User: A lone tyrosine sits among the mostly greasy side chains of this site on twitching motility protein PilT, from Desulfitobacteriaceae. How does this 92-residue minibinder meet it?

Target: MILHVLSIVLVEAYWVLRKIYNFDKKMILGVFEDFIEADGVELEEDGLVQRVLACFRRVNVDLVDVYLAERSRSPALSVLTWNAEDFRKLECEFYRPQDLR

Starting binder: SNMDLMLERLDAAIERAEELLEKYEGAGDEEAAETFRANVHLLRSAREYVRYLRENIDEVSEEEIPRALILSAIYITSFGRAAEEIEEAAAQ

Computed backbone of the complex, before any changes:
């Protein structure tokens, strides 16, 4: 059986695992990295997922924000966020709502 | 416990997947039915494994339990997204 996995699934599962089950980031990441390379798993947007997890290992930024930043690079888009500090660490193009006045 | 909480989530997901399997088999939507049949099988396998770990907690490695729970969360989330997409398409 081949399991087709959407990239957003990992982002959603991560949130639950952190907030409800209180697993730490390192534990979750280790299992995610093994899972995406397992036989019978096909990731949609495999390149995106690889970039997201690699970046997430290096930064202290929520996975959903890393995902958003990496998705915004292709096609090149800008992120609208109240969290300039975290997105500055991600080195992507972003605007705060007050920047759009 | 985290295992008991996950078993409740797996039970709920399996029940929903079985409902959707029956629905789309009845509608003759073979592609949707196959998707839910695969998810029922996967979710039941995950539940069986978490039950095994719970029943054998003194004999299994400490790392095995978090791994099983993390994988189960992926499976439940994947099923939920597939169900949303299929249900939305059917509502068109």
């Amino acid at each position: 059986m081949i399991l087709h996995v959407l990239s957003i699934v990992l982002v959603e599962a991560y949130w639950v695992l952190r907030k409800i089950y209180n697993f730490d980031k390192k534990m979750i990441l280790g299992v995610f990295e093994d899972f995406i390379e397992a036989d019978g798993v096909e990731l949609e947007e495999d390149g995106l997922v690889q970039r997201v997890l690699a970046c997430f290992r290096r930064v202290n930024v929520d996975l959903v924000d890393v995902y958003l930043a990496e998705r915004s690079r292709s096609p090149a888009l800008s992120v609208l966020t109240w969290n300039a500090e975290d997105f500055r660490k991600l080195e992507c193009e972003f605007y705060r709502p007050q920047d759009l006045r | 416990s985290n295992m008991d909480l996950m078993l409740e989530r797996l039970d709920a997901a399996i029940e929903r997947a079985e409902e959707l399997l029956e629905k789309y088999e009845g509608a003759g939507d073979e592609e949707a039915a196959e998707t839910f049949r695969a998810n029922v099988h996967l979710l039941r396998s995950a539940r069986e494994y978490v039950r095994y770990l719970r029943e054998n907690i003194d004999e299994v490695s400490e790392e095995e339990i978090p791994r099983a729970l993390i994988l189960s969360a992926i499976y439940i989330t994947s099923f939920g997204r597939a169900a949303e997409e299929i249900e939305e398409a059917a509502a068109q």

Model: Binder Asn2, Leu5 and Met6, on helix 1, gather around that residue, target Tyr21, and Asn2 hydrogen-bonds to its backbone. Binder helix 3 covers a broad hydrophobic surface, while helix 2 touches the start of the target chain. All structures and binding effects here are computed predictions, not experimental findings.

User: What happens with binder leucine 69 to tyrosine plus threonine 77 to alanine?

Model: The mutant is predicted to bind far worse. Leu69 lay against target Phe23, and Thr77 against target Val9 and Glu12. No reliable pose emerges, and the two mutations cannot be separated.

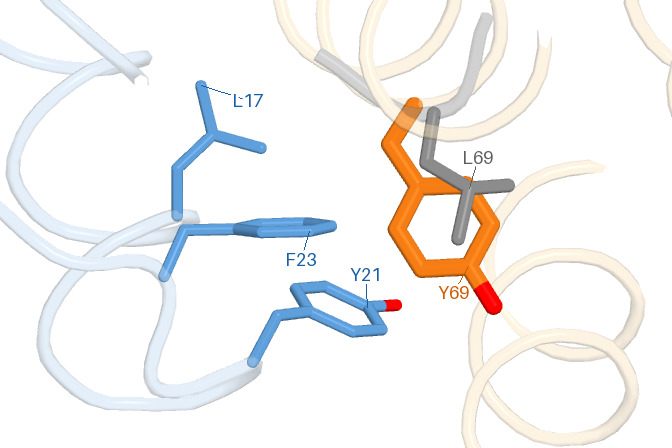
Leucine 69 to tyrosine near target Leu17, Tyr21 and Phe23, with the old side chain gray, the new one orange and target residues blue. The close-ups each come from a single predicted structure, whose polar contacts are dashed; a bond that most other predictions lack is treated as absent in the text.

User: And isoleucine 70 to phenylalanine?

Model: It is expected to be a weaker binder. Ile70 nestled among target Leu17, Phe23, Met27, Ile28, Val31 and Phe32. The ring reaches target Leu10, Ala13 and Phe35 but leaves Phe23 and Met27, and binder Asn2 loses its hydrogen bond. The extra bulk may shift the whole binder.

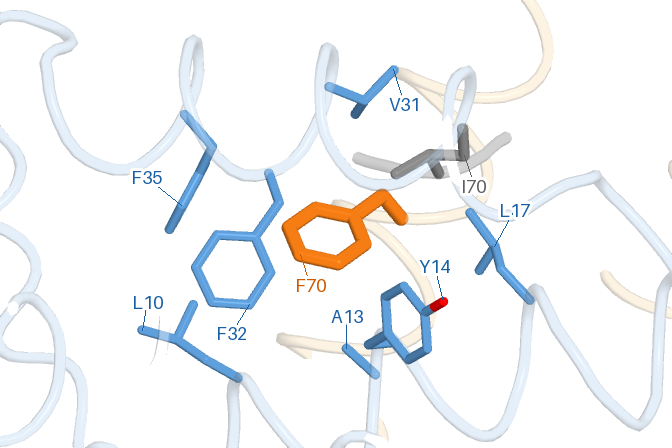
Isoleucine 70 to phenylalanine among target Leu10, Leu17, Phe32 and Phe35.

User: What about asparagine 2 to arginine?

Model: This is inferior by the score. Arginine keeps the bond to target Tyr21 and adds contact with target Phe23, so the contacts do not explain the drop.

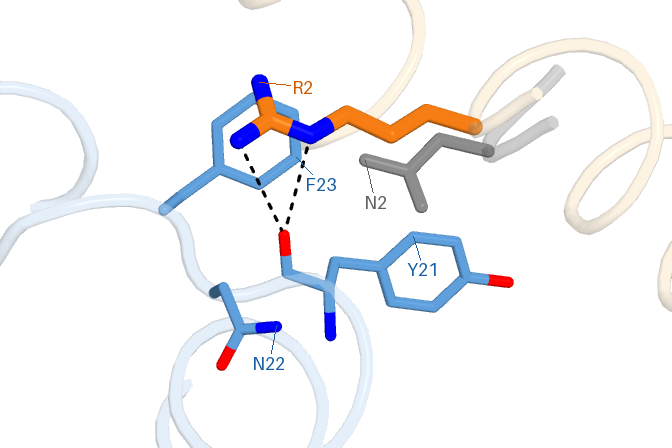
Asparagine 2 to arginine beside target Tyr21, Asn22 and Phe23.

User: Leucine 5 to glutamine?

Model: The mutant is predicted to bind worse. Glutamine still touches target Tyr21, but binder Asn2 loses its hydrogen bond. Leucine's hydrophobic shape may hold this corner in register.

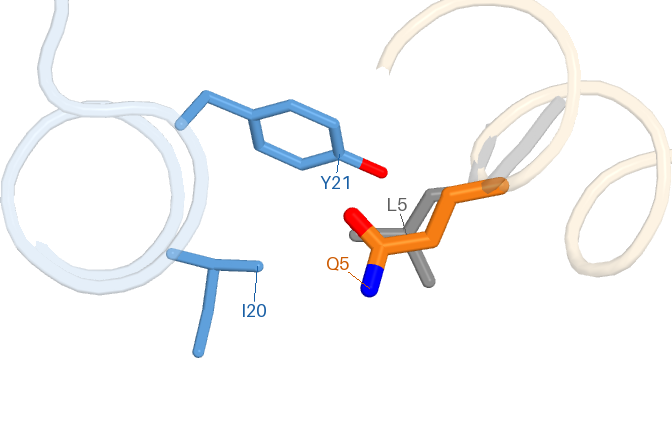
Leucine 5 to glutamine beside target Ile20 and Tyr21.

User: How does asparagine 2 to phenylalanine fare?

Model: A much weaker binder is expected, with no dependable pose. A bulky ring without hydrogen-bonding groups may fit poorly where asparagine met the backbone of target Tyr21.

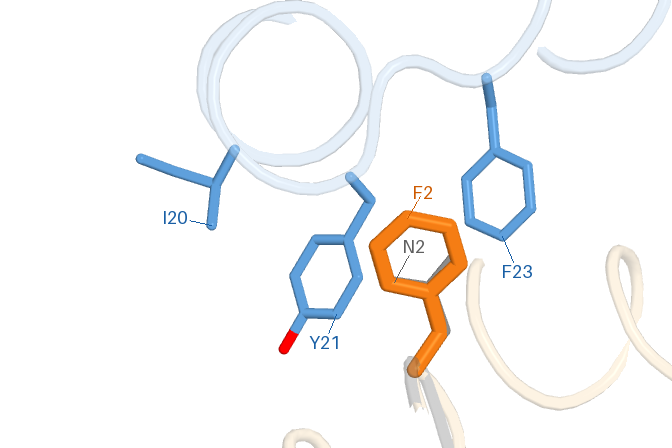
Asparagine 2 to phenylalanine near target Ile20, Tyr21 and Phe23.

User: And arginine 9 to isoleucine?

Model: By the score it is far inferior, and its placement is uncertain. Binder Arg9 only grazed target Val16 and Tyr21, which does little to explain so large a loss.

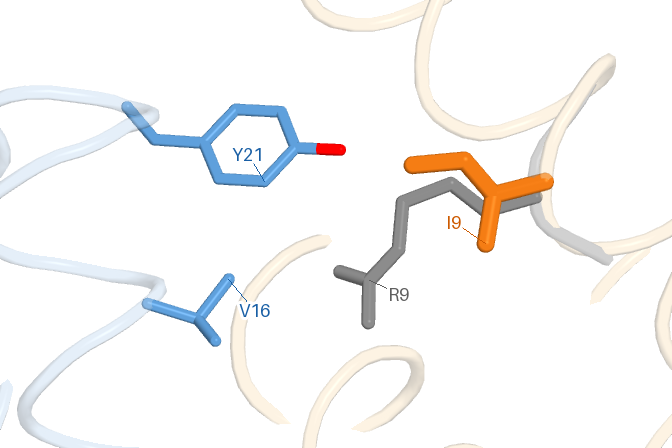
Arginine 9 to isoleucine near target Val16 and Tyr21.

User: What of arginine 67 to valine with threonine 77 to methionine?

Model: The pair is predicted to bind much worse. Arg67 rested on target Val31, and Thr77 on target Val9 and Glu12. There is no trustworthy new pose, and either mutation could be responsible.

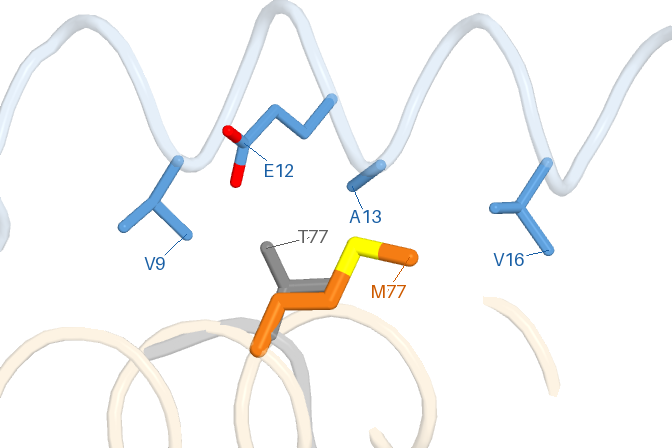
Threonine 77 to methionine near target Val9, Glu12, Ala13 and Val16.

User: Asparagine 2 to glutamine?

Model: Expect a weaker binder. The bond to target Tyr21 survives, although binder Leu42 slips off target Met1. All three replacements for Asn2 are larger, suggesting that a compact side chain fits best.

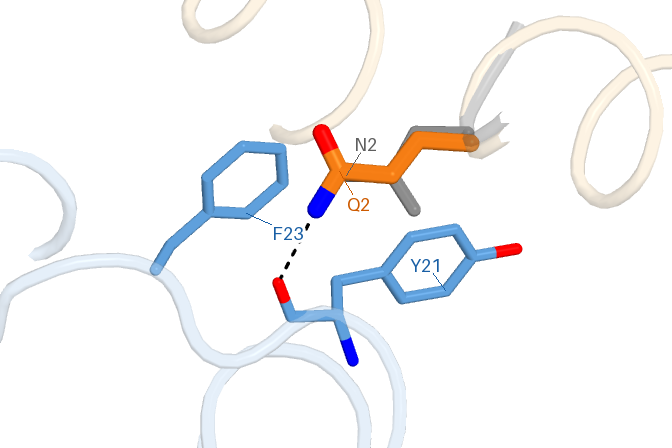
Asparagine 2 to glutamine beside target Tyr21 and Phe23.

User: What does isoleucine 74 to glutamine do?

Model: The mutant is predicted to bind far worse and has no convincing pose. Ile74 sat against target Leu10, Phe32 and Phe35, where a polar amide would probably be buried without partners.

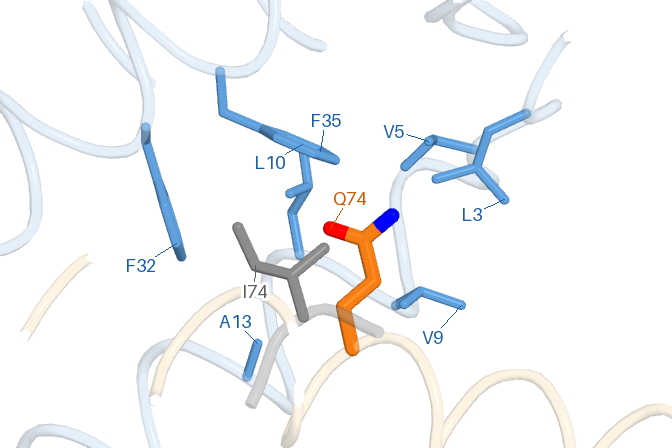
Isoleucine 74 to glutamine among target Leu10, Phe32 and Phe35.

User: And leucine 5 to valine with glutamate 85 to glutamine?

Model: Together they are inferior by the score. Valine still meets target Tyr21, and position 85 still only brushes target Leu6. Binder Arg9 gains a hydrogen bond to Tyr21, but binder Asn2 loses its own, as with glutamine at position 5.

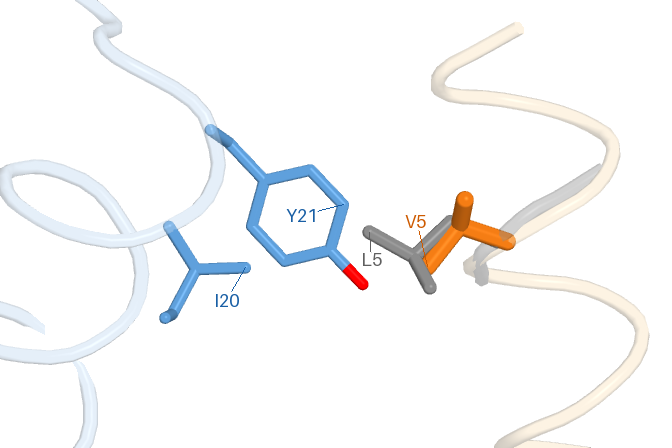
Leucine 5 to valine beside target Ile20 and Tyr21.

User: What if leucine 5 to valine comes with isoleucine 74 to valine?

Model: That is expected to be a much weaker binder. Both valines keep their predecessors' partners, and the binder's Asn2 bond disappears again. Val74 may underfill the space by target Leu10, Phe32 and Phe35, though its effect is not isolated.

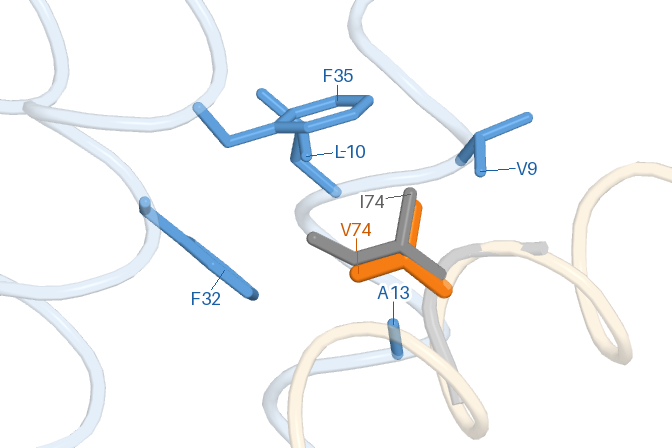
Isoleucine 74 to valine among target Leu10, Phe32 and Phe35.

User: Serine 78 to proline?

Model: It is far inferior by the score, with no reliable pose. Ser78 touched target Val9 from within helix 3, which proline probably distorts because it lacks a backbone amide hydrogen.

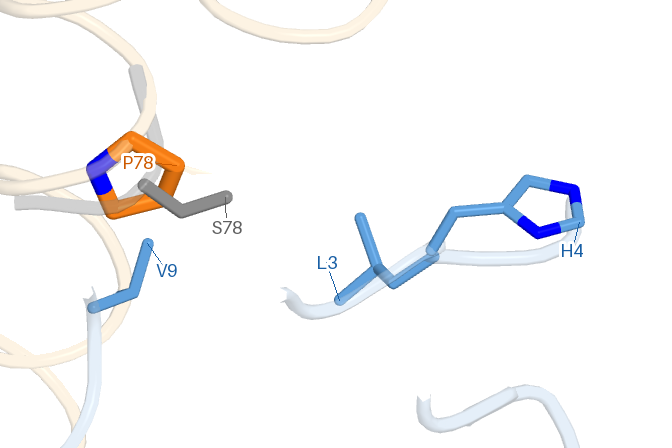
Serine 78 to proline near target Leu3, His4 and Val9.

User: How about glutamate 85 to arginine?

Model: This mutant is predicted to bind better and becomes the running best. Glutamate hardly reached target Leu6, whereas arginine lies against it, perhaps using its longer hydrocarbon stem. The gain comes despite binder Leu42 leaving target Met1.

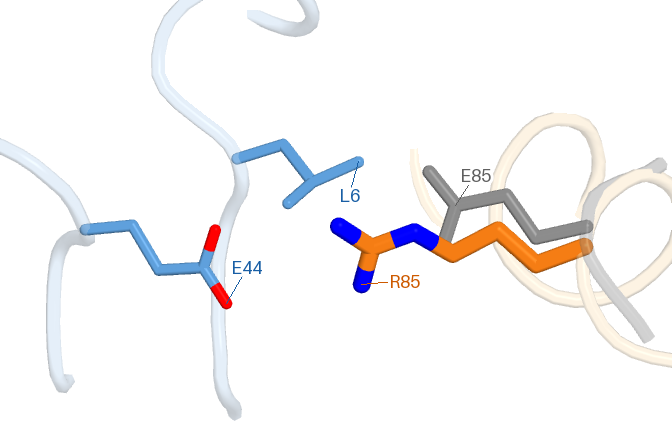
Glutamate 85 to arginine near target Leu6 and Glu44.

User: On that background, leucine 5 to glutamate?

Model: It is predicted to bind far worse. Leucine's packing on target Tyr21 dwindles to a faint touch of Ile20 and Tyr21, and binder Asn2 again loses its bond. A charge seems ill suited to this nonpolar spot.

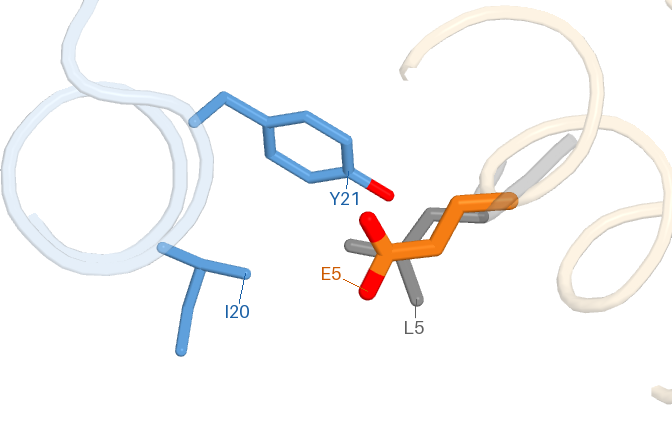
Leucine 5 to glutamate beside target Ile20 and Tyr21.

User: Alanine 38 to valine?

Model: A weaker binder is expected. On helix 2, valine presses against target Met1, which alanine only skimmed. The added contact does not explain the loss, though valine is generally less comfortable in helices.

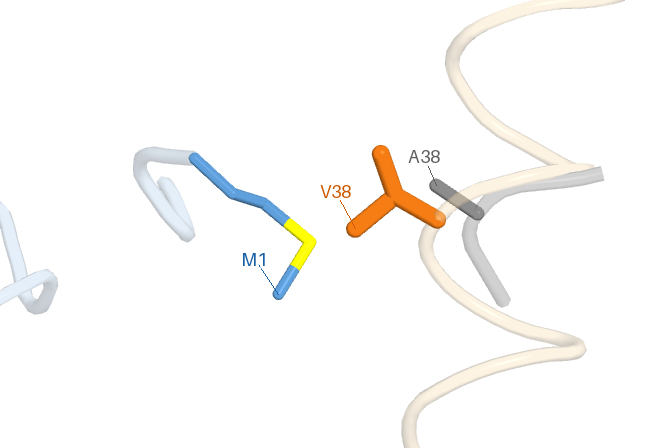
Alanine 38 to valine beside target Met1.

User: And serine 78 to asparagine?

Model: It is superior by the score and joins Arg85 in the running best. Asparagine keeps serine's contact with target Val9, adds Val5 and hydrogen-bonds to the backbone of His4. Its longer reach plausibly anchors helix 3 to this target strand.

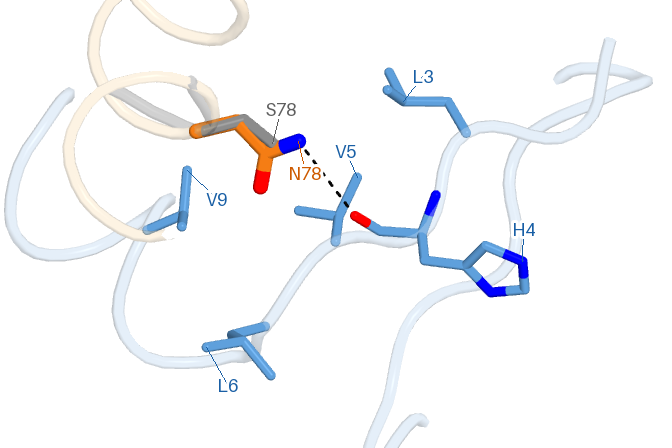
Serine 78 to asparagine near target His4, Val5 and Val9.

User: What about threonine 77 to valine with arginine 81 to tyrosine?

Model: The mutant is expected to be a stronger binder, and both mutations enter the running best. Val77 adds target Ala13 to threonine's contacts with Val9 and Glu12. Tyr81 trades arginine's salt bridge with target Glu12 for a hydrogen bond, keeps Val9 and spreads onto Leu6 and Ile8. Broader hydrophobic coverage probably helps, but neither mutation earns the credit alone.

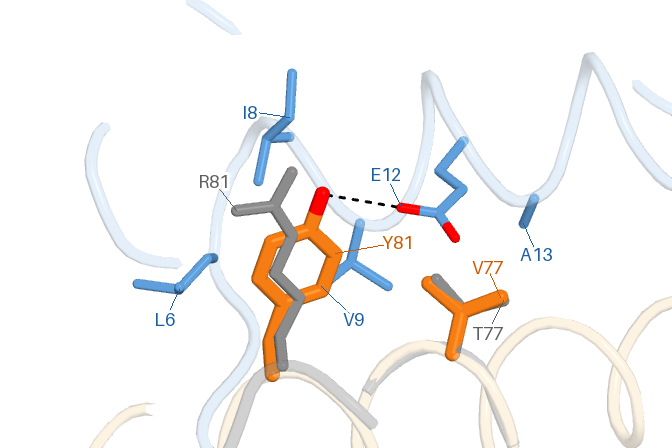
Arginine 81 to tyrosine and threonine 77 to valine against target Leu6, Ile8, Val9, Glu12 and Ala13.

User: And valine 77 to arginine with arginine 85 to glycine?

Model: This pair is predicted to bind much worse. Arg77 forms a salt bridge with target Glu12 but gives up Ala13, Gly85 loses target Leu6, and binder Asn78 leaves target Val9. Lost packing or a glycine-loosened helix may outweigh the new charge pair.

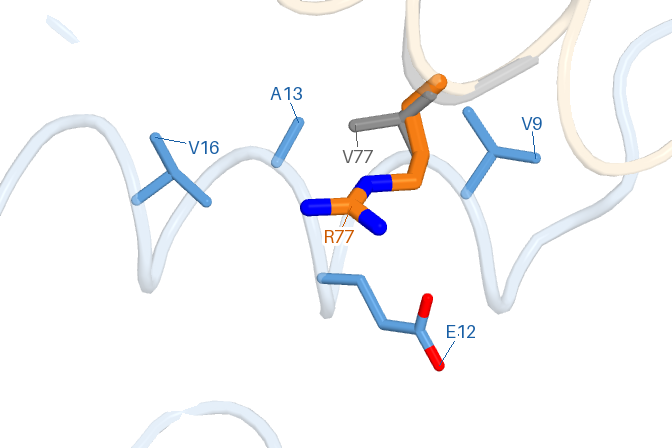
Valine 77 to arginine near target Val9, Glu12, Ala13 and Val16.

User: Which design is best overall?

Model: The one carrying Val77, Asn78, Tyr81 and Arg85. It is predicted to bind far better than the start, with a confidently modelled interface.

Final binder: SNMDLMLERLDAAIERAEELLEKYEGAGDEEAAETFRANVHLLRSAREYVRYLRENIDEVSEEEIPRALILSAIYIVNFGYAAERIEEAAAQ

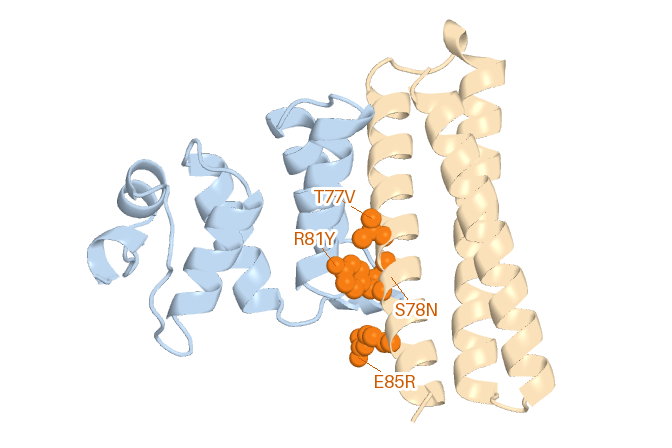
The final complex, with the target pale blue, the binder pale orange and side chains that differ from the start as orange spheres.

User: So what does this target want from a binder?

Model: The predictions favor isoleucines at binder positions 70 and 74, filling the hydrophobic surface around target Leu10, Leu17, Phe32 and Phe35. At target Tyr21, they favor compact, polar Asn2 and hydrophobic Leu5, with binder Arg9 retained. Further along helix 3, they favor Asn78 for the backbone of target His4, nonpolar Val77 paired with aromatic Tyr81 over target Val9 and Glu12, and long Arg85 against target Leu6.

They disfavor polar residues at binder positions 5 and 74, extra bulk at 2, 38 and 70, and proline within helix 3. An added contact or salt bridge does not by itself ensure better predicted binding.